The starting design is a 93-residue helical minibinder that lays its third helix across a PadR-family transcriptional regulator, with its first helix touching alongside.

Target sequence: MPTAKPDLLHGTLDLLILRALALGALHGWAVSKRIQEMSRDVLRVNQGSLYPALYRLEDRGWITGDDGTSPEGRRIKLYRLTAAGRRQLTQEVAAWRLFSGAVENVLGTT

Starting binder: GLSVDEARDRLEAVAMKWLEEVENMEDPRDEKKIEAIGKKYRKKLKKLHKKLSKKISSPEDKKLADKHYSIFDDMINDYENKYLLIAKELKAQ

A model of the two together, with the target as the first chain:
Amino acid sequence: MPTAKPDLLHGTLDLLILRALALGALHGWAVSKRIQEMSRDVLRVNQGSLYPALYRLEDRGWITGDDGTSPEGRRIKLYRLTAAGRRQLTQEVAAWRLFSGAVENVLGTT
Amino acid sequence: GLSVDEARDRLEAVAMKWLEEVENMEDPRDEKKIEAIGKKYRKKLKKLHKKLSKKISSPEDKKLADKHYSIFDDMINDYENKYLLIAKELKAQ
């Protein structure tokens, strides 16, 4: 019996951030843009929710931020997925697919 | 004592007020105003962090509070860079 309960998903936003960063390192503001693009504008990421979620994921060791400097001399920061974050993402995607598939089966039952 | 979670929430509120002010600017082309607002709010964030950090007793929680400050300071910086880019693009039209 699968044990992929909702508590293995630390929130839909957290899962989506991890997935966006699996495609490559991003500036914080670009993470929300990538989520919106990947969802074909169906999902809207509240900017006020984004950075608390980035903090939560970094605190858990699933992402890290790397400091740098733009060509114009402005400070920049790139977020990237850690090895632990990639393992977490794999687990959470699997749990979501199992859950959503089960829901779709129920909804399709006549 | 002040919990690290309460300190984080207060820092978040400052960053959110900054974002609201920048996004509600009458002239989104005004790069100097974007930078001035950013400077104002980064200064507010730094002062608030120093004040709140003194109220946190655990050295471990103080380090976490420092990390929270860095994250919201980075948020302001990241979005300022975005809005400066947008302002430059609008002026080139």

The third helix meets the target's aromatic Trp29, Tyr51 and Tyr55, and offers acidic side chains to its Arg74, Arg75 and Lys77. All structures and binding effects here come from computed models of the complex, not from measurement. Each round makes substitutions in the parent, the best design so far.

Would aspartate in place of Glu12 and isoleucine in place of Met16 make the binder better? Probably not; predicted binding looks unchanged. In the first helix, Glu12 grazes the target's Gly48 and Pro52, and Met16 rests on that glycine. Neither replacement keeps a steady contact, suggesting that these touches contribute little. The parent stays.

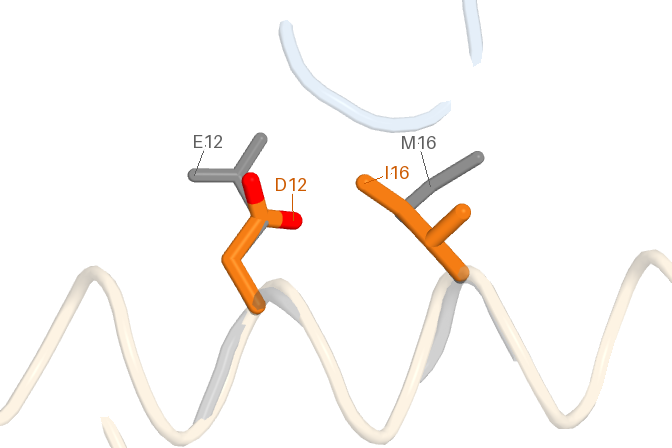
Aspartate in place of Glu12 and isoleucine in place of Met16, with the old binder overlaid on the new pose, old side chains gray, new ones orange, and target residues (blue elsewhere) too distant to draw. These views use one predicted model apiece and draw its polar contacts as dashes; the text follows the consensus of the predictions, so the two can differ.

Is the variant with phenylalanine in place of Met16 and lysine in place of Ser53 an improvement over the parent? No, it is predicted to be on par, and is not kept. Phenylalanine lies against the target's Gly48 as methionine does, while position 53, in the second helix, has no lasting target contact with either side chain.

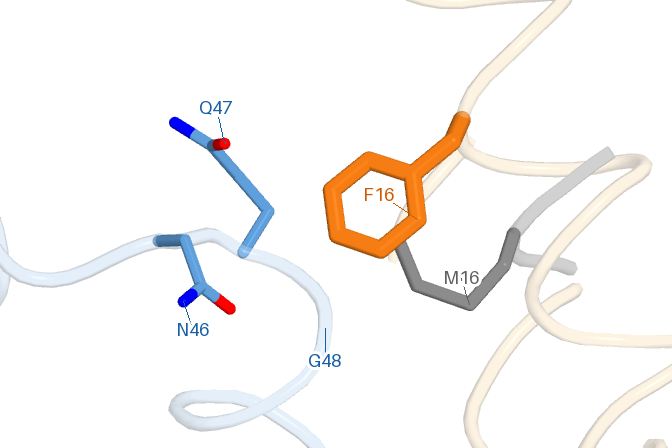
Phenylalanine in place of Met16, beside the target's Asn46, Gln47 and Gly48.

Would asparagine in place of Tyr79 strengthen the binder's grip? Yes, predicted binding strengthens greatly, and this becomes the parent. The third-helix tyrosine presses against the target's Trp29, Gln47 and Tyr51. Asparagine instead hydrogen-bonds to Gln47, and the binder's Met75 now packs against that glutamine too. A small polar side chain probably lets the helix settle where the bulky ring gets in the way.

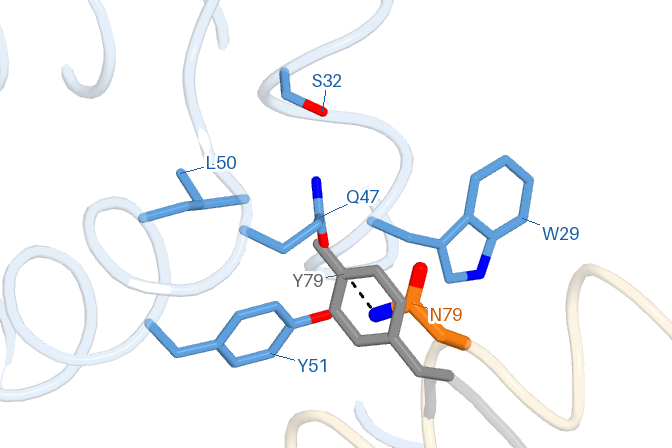
Asparagine in place of Tyr79, near the target's Trp29, Gln47 and Tyr51.

Should you worry that serine in place of both Arg8 and Asn81 might wreck binding? Yes, binding is predicted to worsen sharply, so the parent stands. Neither residue at position 8 holds the target here. Asn81, however, hydrogen-bonds to the target's Arg74 and the backbone of Arg75, whereas serine only brushes its Trp29 and Ile76. The binder's Ser70 and Asn77 lose hydrogen bonds too. Serine may be too short at position 81, though the pairing leaves the blame uncertain.

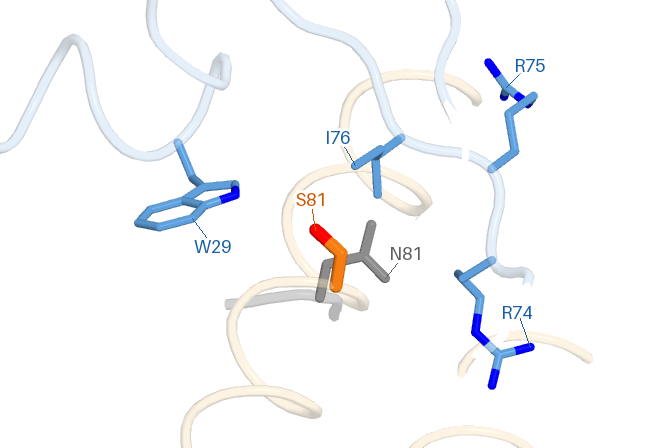
Serine in place of Asn81, with the target's Trp29, Arg74, Arg75 and Ile76.

Should you prioritize tyrosine in place of Lys67 with leucine in place of Ile71? No, pass them over; predicted binding falls. Lys67, in the third helix, forms a salt bridge with the target's Asp59, which tyrosine trades for packing and a backbone hydrogen bond at the target's Tyr55. Leucine keeps isoleucine's target partners, Tyr51, Pro52 and Tyr55. Either the lost charge pair or leucine's different shape could be responsible.

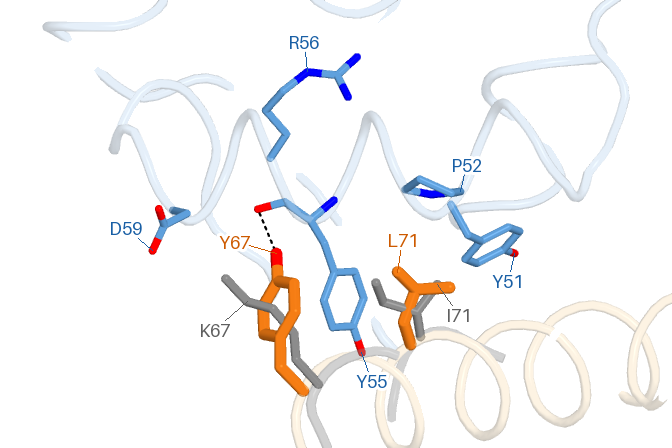
Tyrosine in place of Lys67 and leucine in place of Ile71, facing the target's Tyr51, Pro52, Tyr55 and Asp59.

Would phenylalanine in place of both Met75 and Leu85 make the binder better? Probably not; it looks worse in the prediction, and is set aside. Position 75 still meets the target's Gln47 and Tyr51, and position 85 stays unengaged. Yet the binder's Asn79 and Asn81 lose their respective hydrogen bonds to the target's Gln47 and Arg74, hinting that added bulk shifts the third helix.

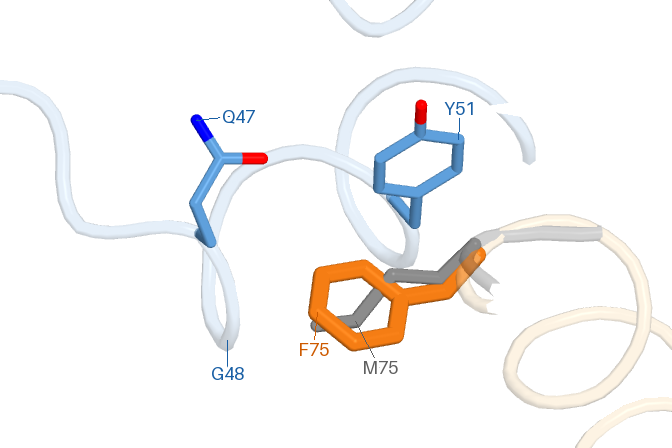
Phenylalanine in place of Met75, by the target's Gln47, Gly48 and Tyr51.

Does histidine in place of Arg8, with phenylalanine in place of Trp18, improve on the parent? Yes, it is a predicted improvement, and both first-helix substitutions carry forward. Histidine lightly touches the target's Pro52, where the parent's arginine has no steady partner. Position 18 does not engage the target before or after. So small a change in contacts does not explain the gain.

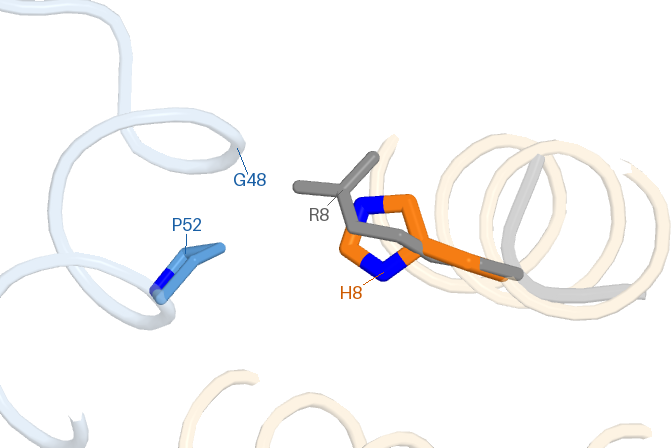
Histidine in place of Arg8, near the target's Gly48 and Pro52.

Would lysine in place of Glu12 and tyrosine in place of Arg42 tighten the hold on the target? Yes, modelled binding strengthens, giving a new parent. Position 12 rests on the target's Gly48 either way. Arg42, in the second helix, puts a positive charge near the target's Arg74, while neutral tyrosine just skims Arg74 and Arg75. The binder's Phe72 also gains contact with the target's Pro52, and the binder's Asp78 with the target's Gly28. Relief of repulsion is plausible, but neither substitution is tested alone.

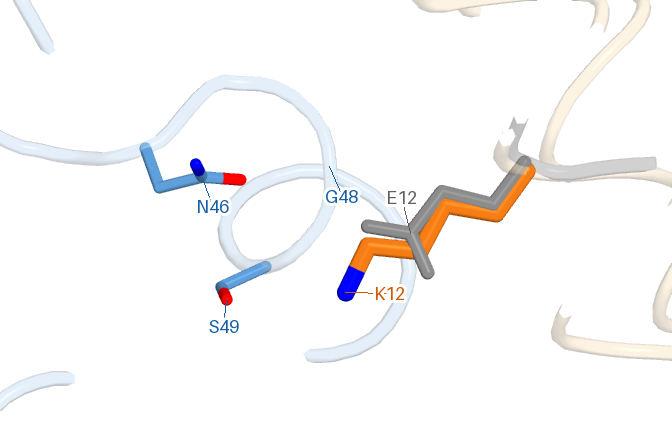
Lysine in place of Glu12, beside the target's Asn46, Gly48 and Ser49.

Is there reason to fear that leucine in place of Asp78 might ruin binding? Yes, binding is predicted to be far worse, and the parent is retained. From the third helix, Asp78 nestles against the target's Gly28, Trp29 and Tyr51, hydrogen-bonding to the tyrosine and to the backbone of the other two. With leucine, the binder cannot be placed reliably, probably because a hydrocarbon side chain cannot accept those bonds.

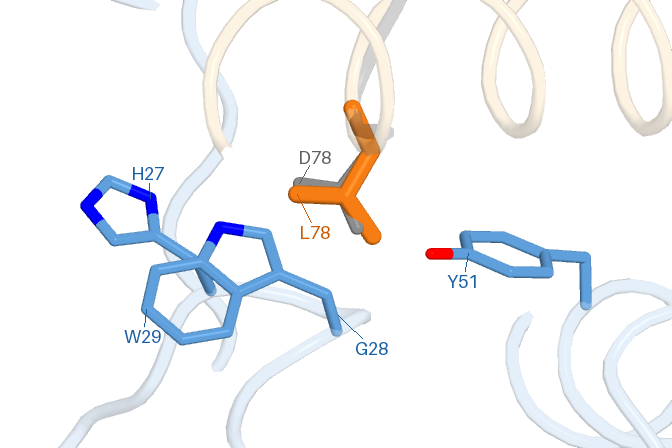
Leucine in place of Asp78, overlaid on the parent's pose by the target's His27, Gly28, Trp29 and Tyr51.

When choosing binders to make, should you favor phenylalanine in place of Met75 with arginine in place of Asp78? No, leave them out; predicted binding falls steeply. The parent's Met75 covers the target's Gln47, Gly48 and Tyr51, beside the site that aspartate fills. The variant has no trustworthy pose from which to read contacts. A long, positive arginine seems ill suited to backbone hydrogen-bond donors, though phenylalanine may add to the cost.

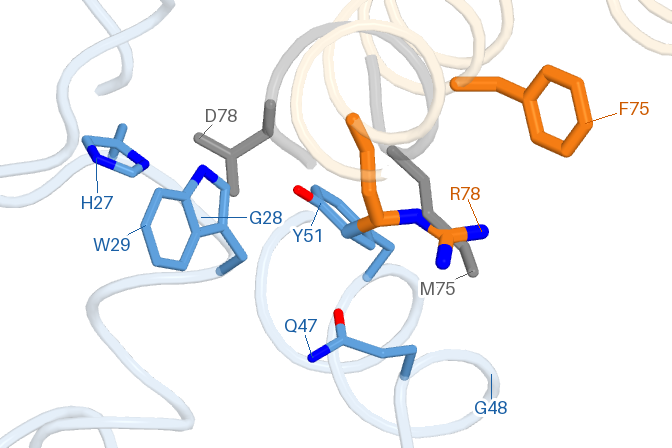
Phenylalanine in place of Met75 and arginine in place of Asp78, with the target's Gly28, Trp29, Gln47 and Tyr51.

Would glutamine in place of Asp73 and tyrosine in place of Asn81 give a better binder? Probably not; the prediction looks far worse, and neither is kept. Asp73's salt bridge to the target's Arg75 dwindles to a faint touch. Tyrosine exchanges Asn81's hydrogen bonds for packing against the target's His27, Ser70, Pro71 and Ile76, and the binder's Asp78 lets go of the target's Gly28. The new packing apparently cannot repay the lost polar contacts.

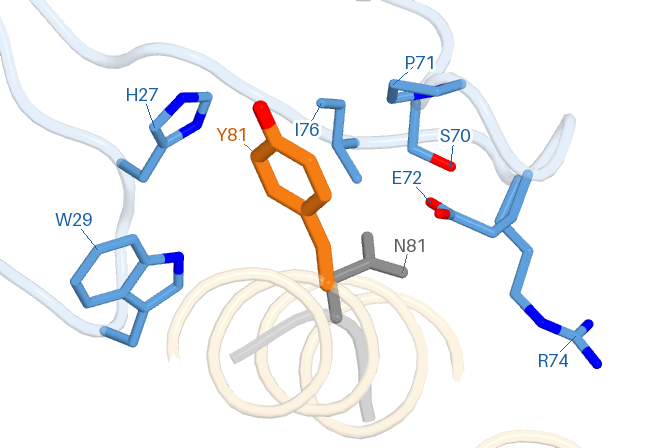
Tyrosine in place of Asn81, among the target's His27, Ser70, Pro71, Arg74 and Ile76.

Is threonine in place of Met16 an advance on the parent? No, the two are level in predicted binding, so methionine stays. In this parent it reaches the target's Gln47, a contact that the shorter threonine gives up at no evident cost. As with isoleucine and phenylalanine, position 16 appears tolerant.

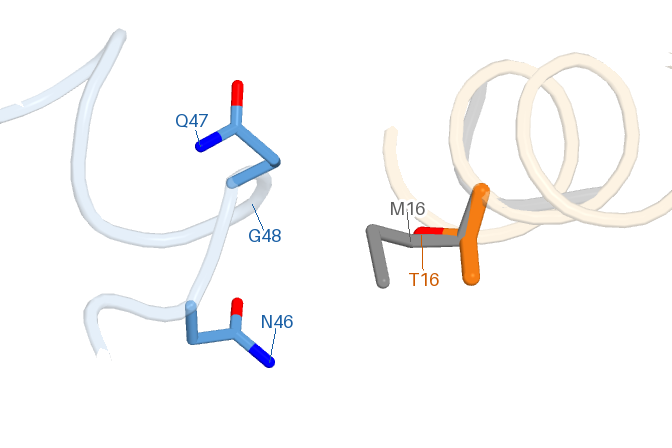
Threonine in place of Met16, near the target's Asn46, Gln47 and Gly48.

Would tyrosine in place of Lys12 and valine in place of Ile71 strengthen the grip? No, the modelled grip weakens, and the parent remains. Tyrosine still lies on the target's Gly48, and valine on its Tyr51, Pro52 and Tyr55, but the binder's His8 slips off that proline. The smaller valine may fill this patch less well, or the new ring may displace the first helix.

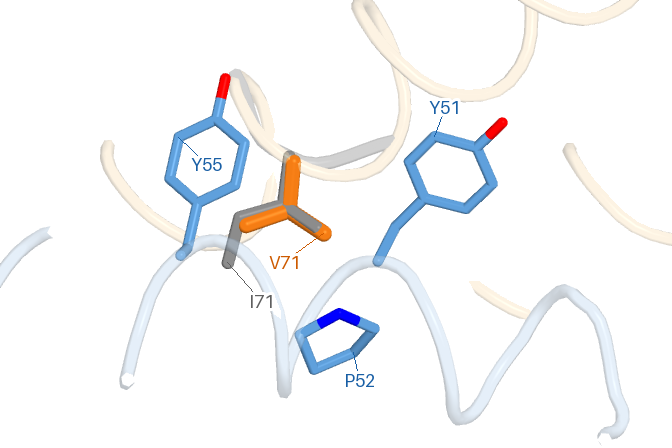
Valine in place of Ile71, facing the target's Tyr51, Pro52 and Tyr55.

Should you worry that tyrosine in place of Lys82 might spoil binding? No, it seems to leave predicted binding alone, and the parent keeps its lysine. Both side chains lean from the third helix onto the target's Trp29, and tyrosine also reaches the target's Lys33. An extra contact need not bring an advantage.

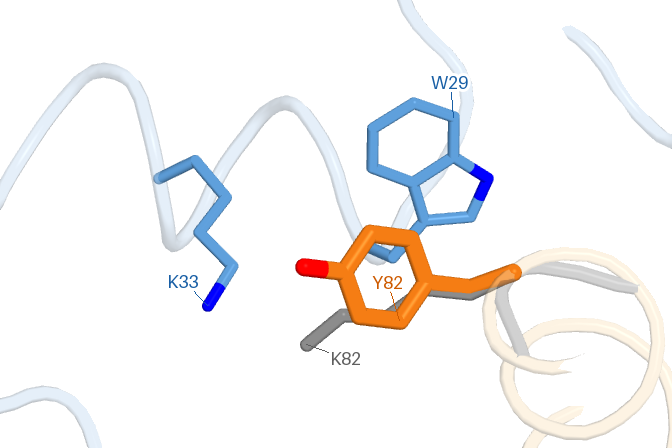
Tyrosine in place of Lys82, beside the target's Trp29 and Lys33.

Do methionine in place of Asp74 and isoleucine in place of Lys82 deserve priority? No, set them aside; expected binding drops sharply. Asp74 forms salt bridges with the target's Arg75 and Lys77 and hydrogen-bonds to its Tyr55, while methionine merely rests against Lys77. Isoleucine still touches the target's Trp29, but the binder's Asp78 loses its bonds to the target backbone. Since position 82 tolerates tyrosine, the missing negative charge is the likelier cause, although isoleucine is not cleared.

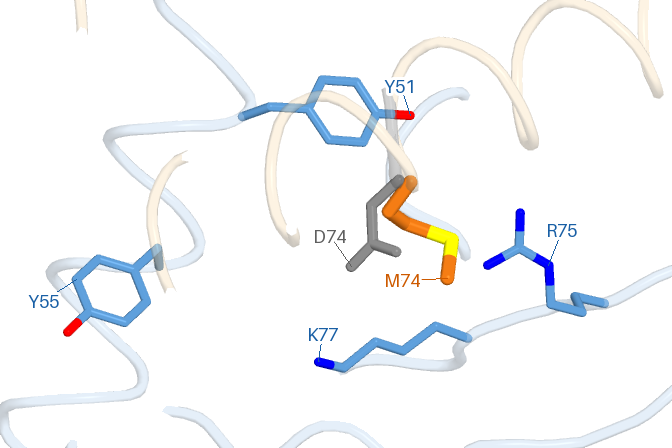
Methionine in place of Asp74, with the target's Tyr51, Tyr55, Arg75 and Lys77.

Would tyrosine in place of His8 and valine in place of Leu84 make the binder better? Probably not; computed binding looks about the same, and neither is adopted. Histidine sits against the target's Pro52, whereas tyrosine only grazes it and Gly48. Valine preserves leucine's contact with the target's Arg74. The binder's Phe72 leaves Pro52 and its Lys88 loses a salt bridge to the target's Glu72, with little apparent net effect.

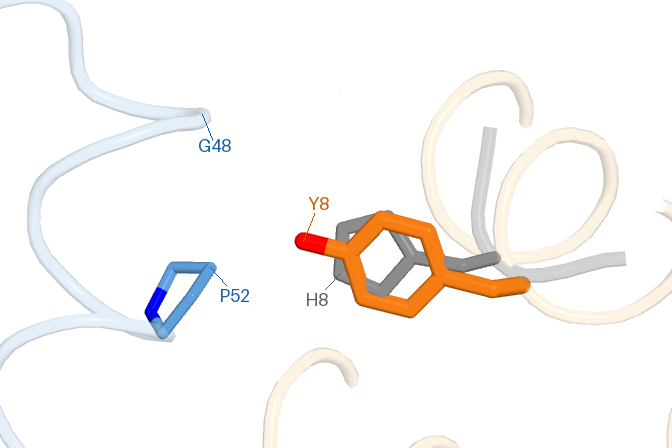
Tyrosine in place of His8, near the target's Gly48 and Pro52.

The best design overall, predicted to bind far better than the start, has histidine in place of Arg8, lysine in place of Glu12, phenylalanine in place of Trp18, tyrosine in place of Arg42 and asparagine in place of Tyr79.

Final binder: GLSVDEAHDRLKAVAMKFLEEVENMEDPRDEKKIEAIGKKYYKKLKKLHKKLSKKISSPEDKKLADKHYSIFDDMINDNENKYLLIAKELKAQ

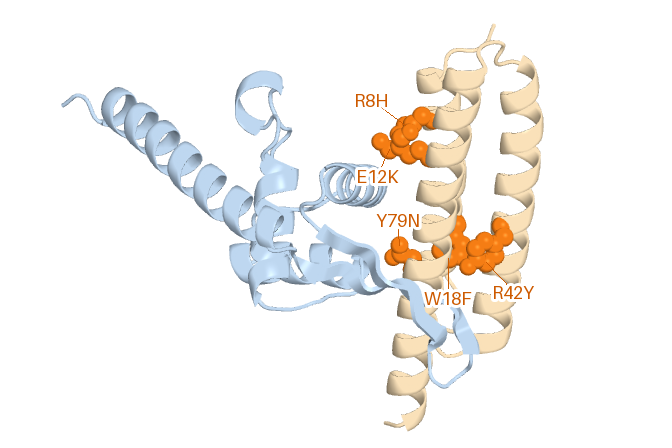
The whole final complex, with the target pale blue, the binder pale orange and side chains that differ from the start as orange spheres.

For this target, the predictions favor an interface carried by the binder's third helix, with short polar side chains at key positions. The clearest cases are Asp78, which bonds to the target's Tyr51 and the backbone of Gly28 and Trp29, and Asn79, which bonds to the target's Gln47 and Tyr51. Paired substitutions suggest keeping the binder's Asp73, Asp74 and Asn81 along the target's basic strand, and its Lys67 opposite the target's Asp59. They also support the nonpolar Ile71 and Met75 around the target's Tyr51.

Beyond that helix, the predictions favor the binder's His8 with Phe18, and Lys12 with an uncharged Tyr42, while position 16 is permissive and position 82 accepts lysine or tyrosine. They argue against a hydrophobic or positive side chain at binder position 78, a bulky ring at 79 and, less certainly, rings at 75 or 81 or the loss of acids facing the target's Arg75 and Lys77.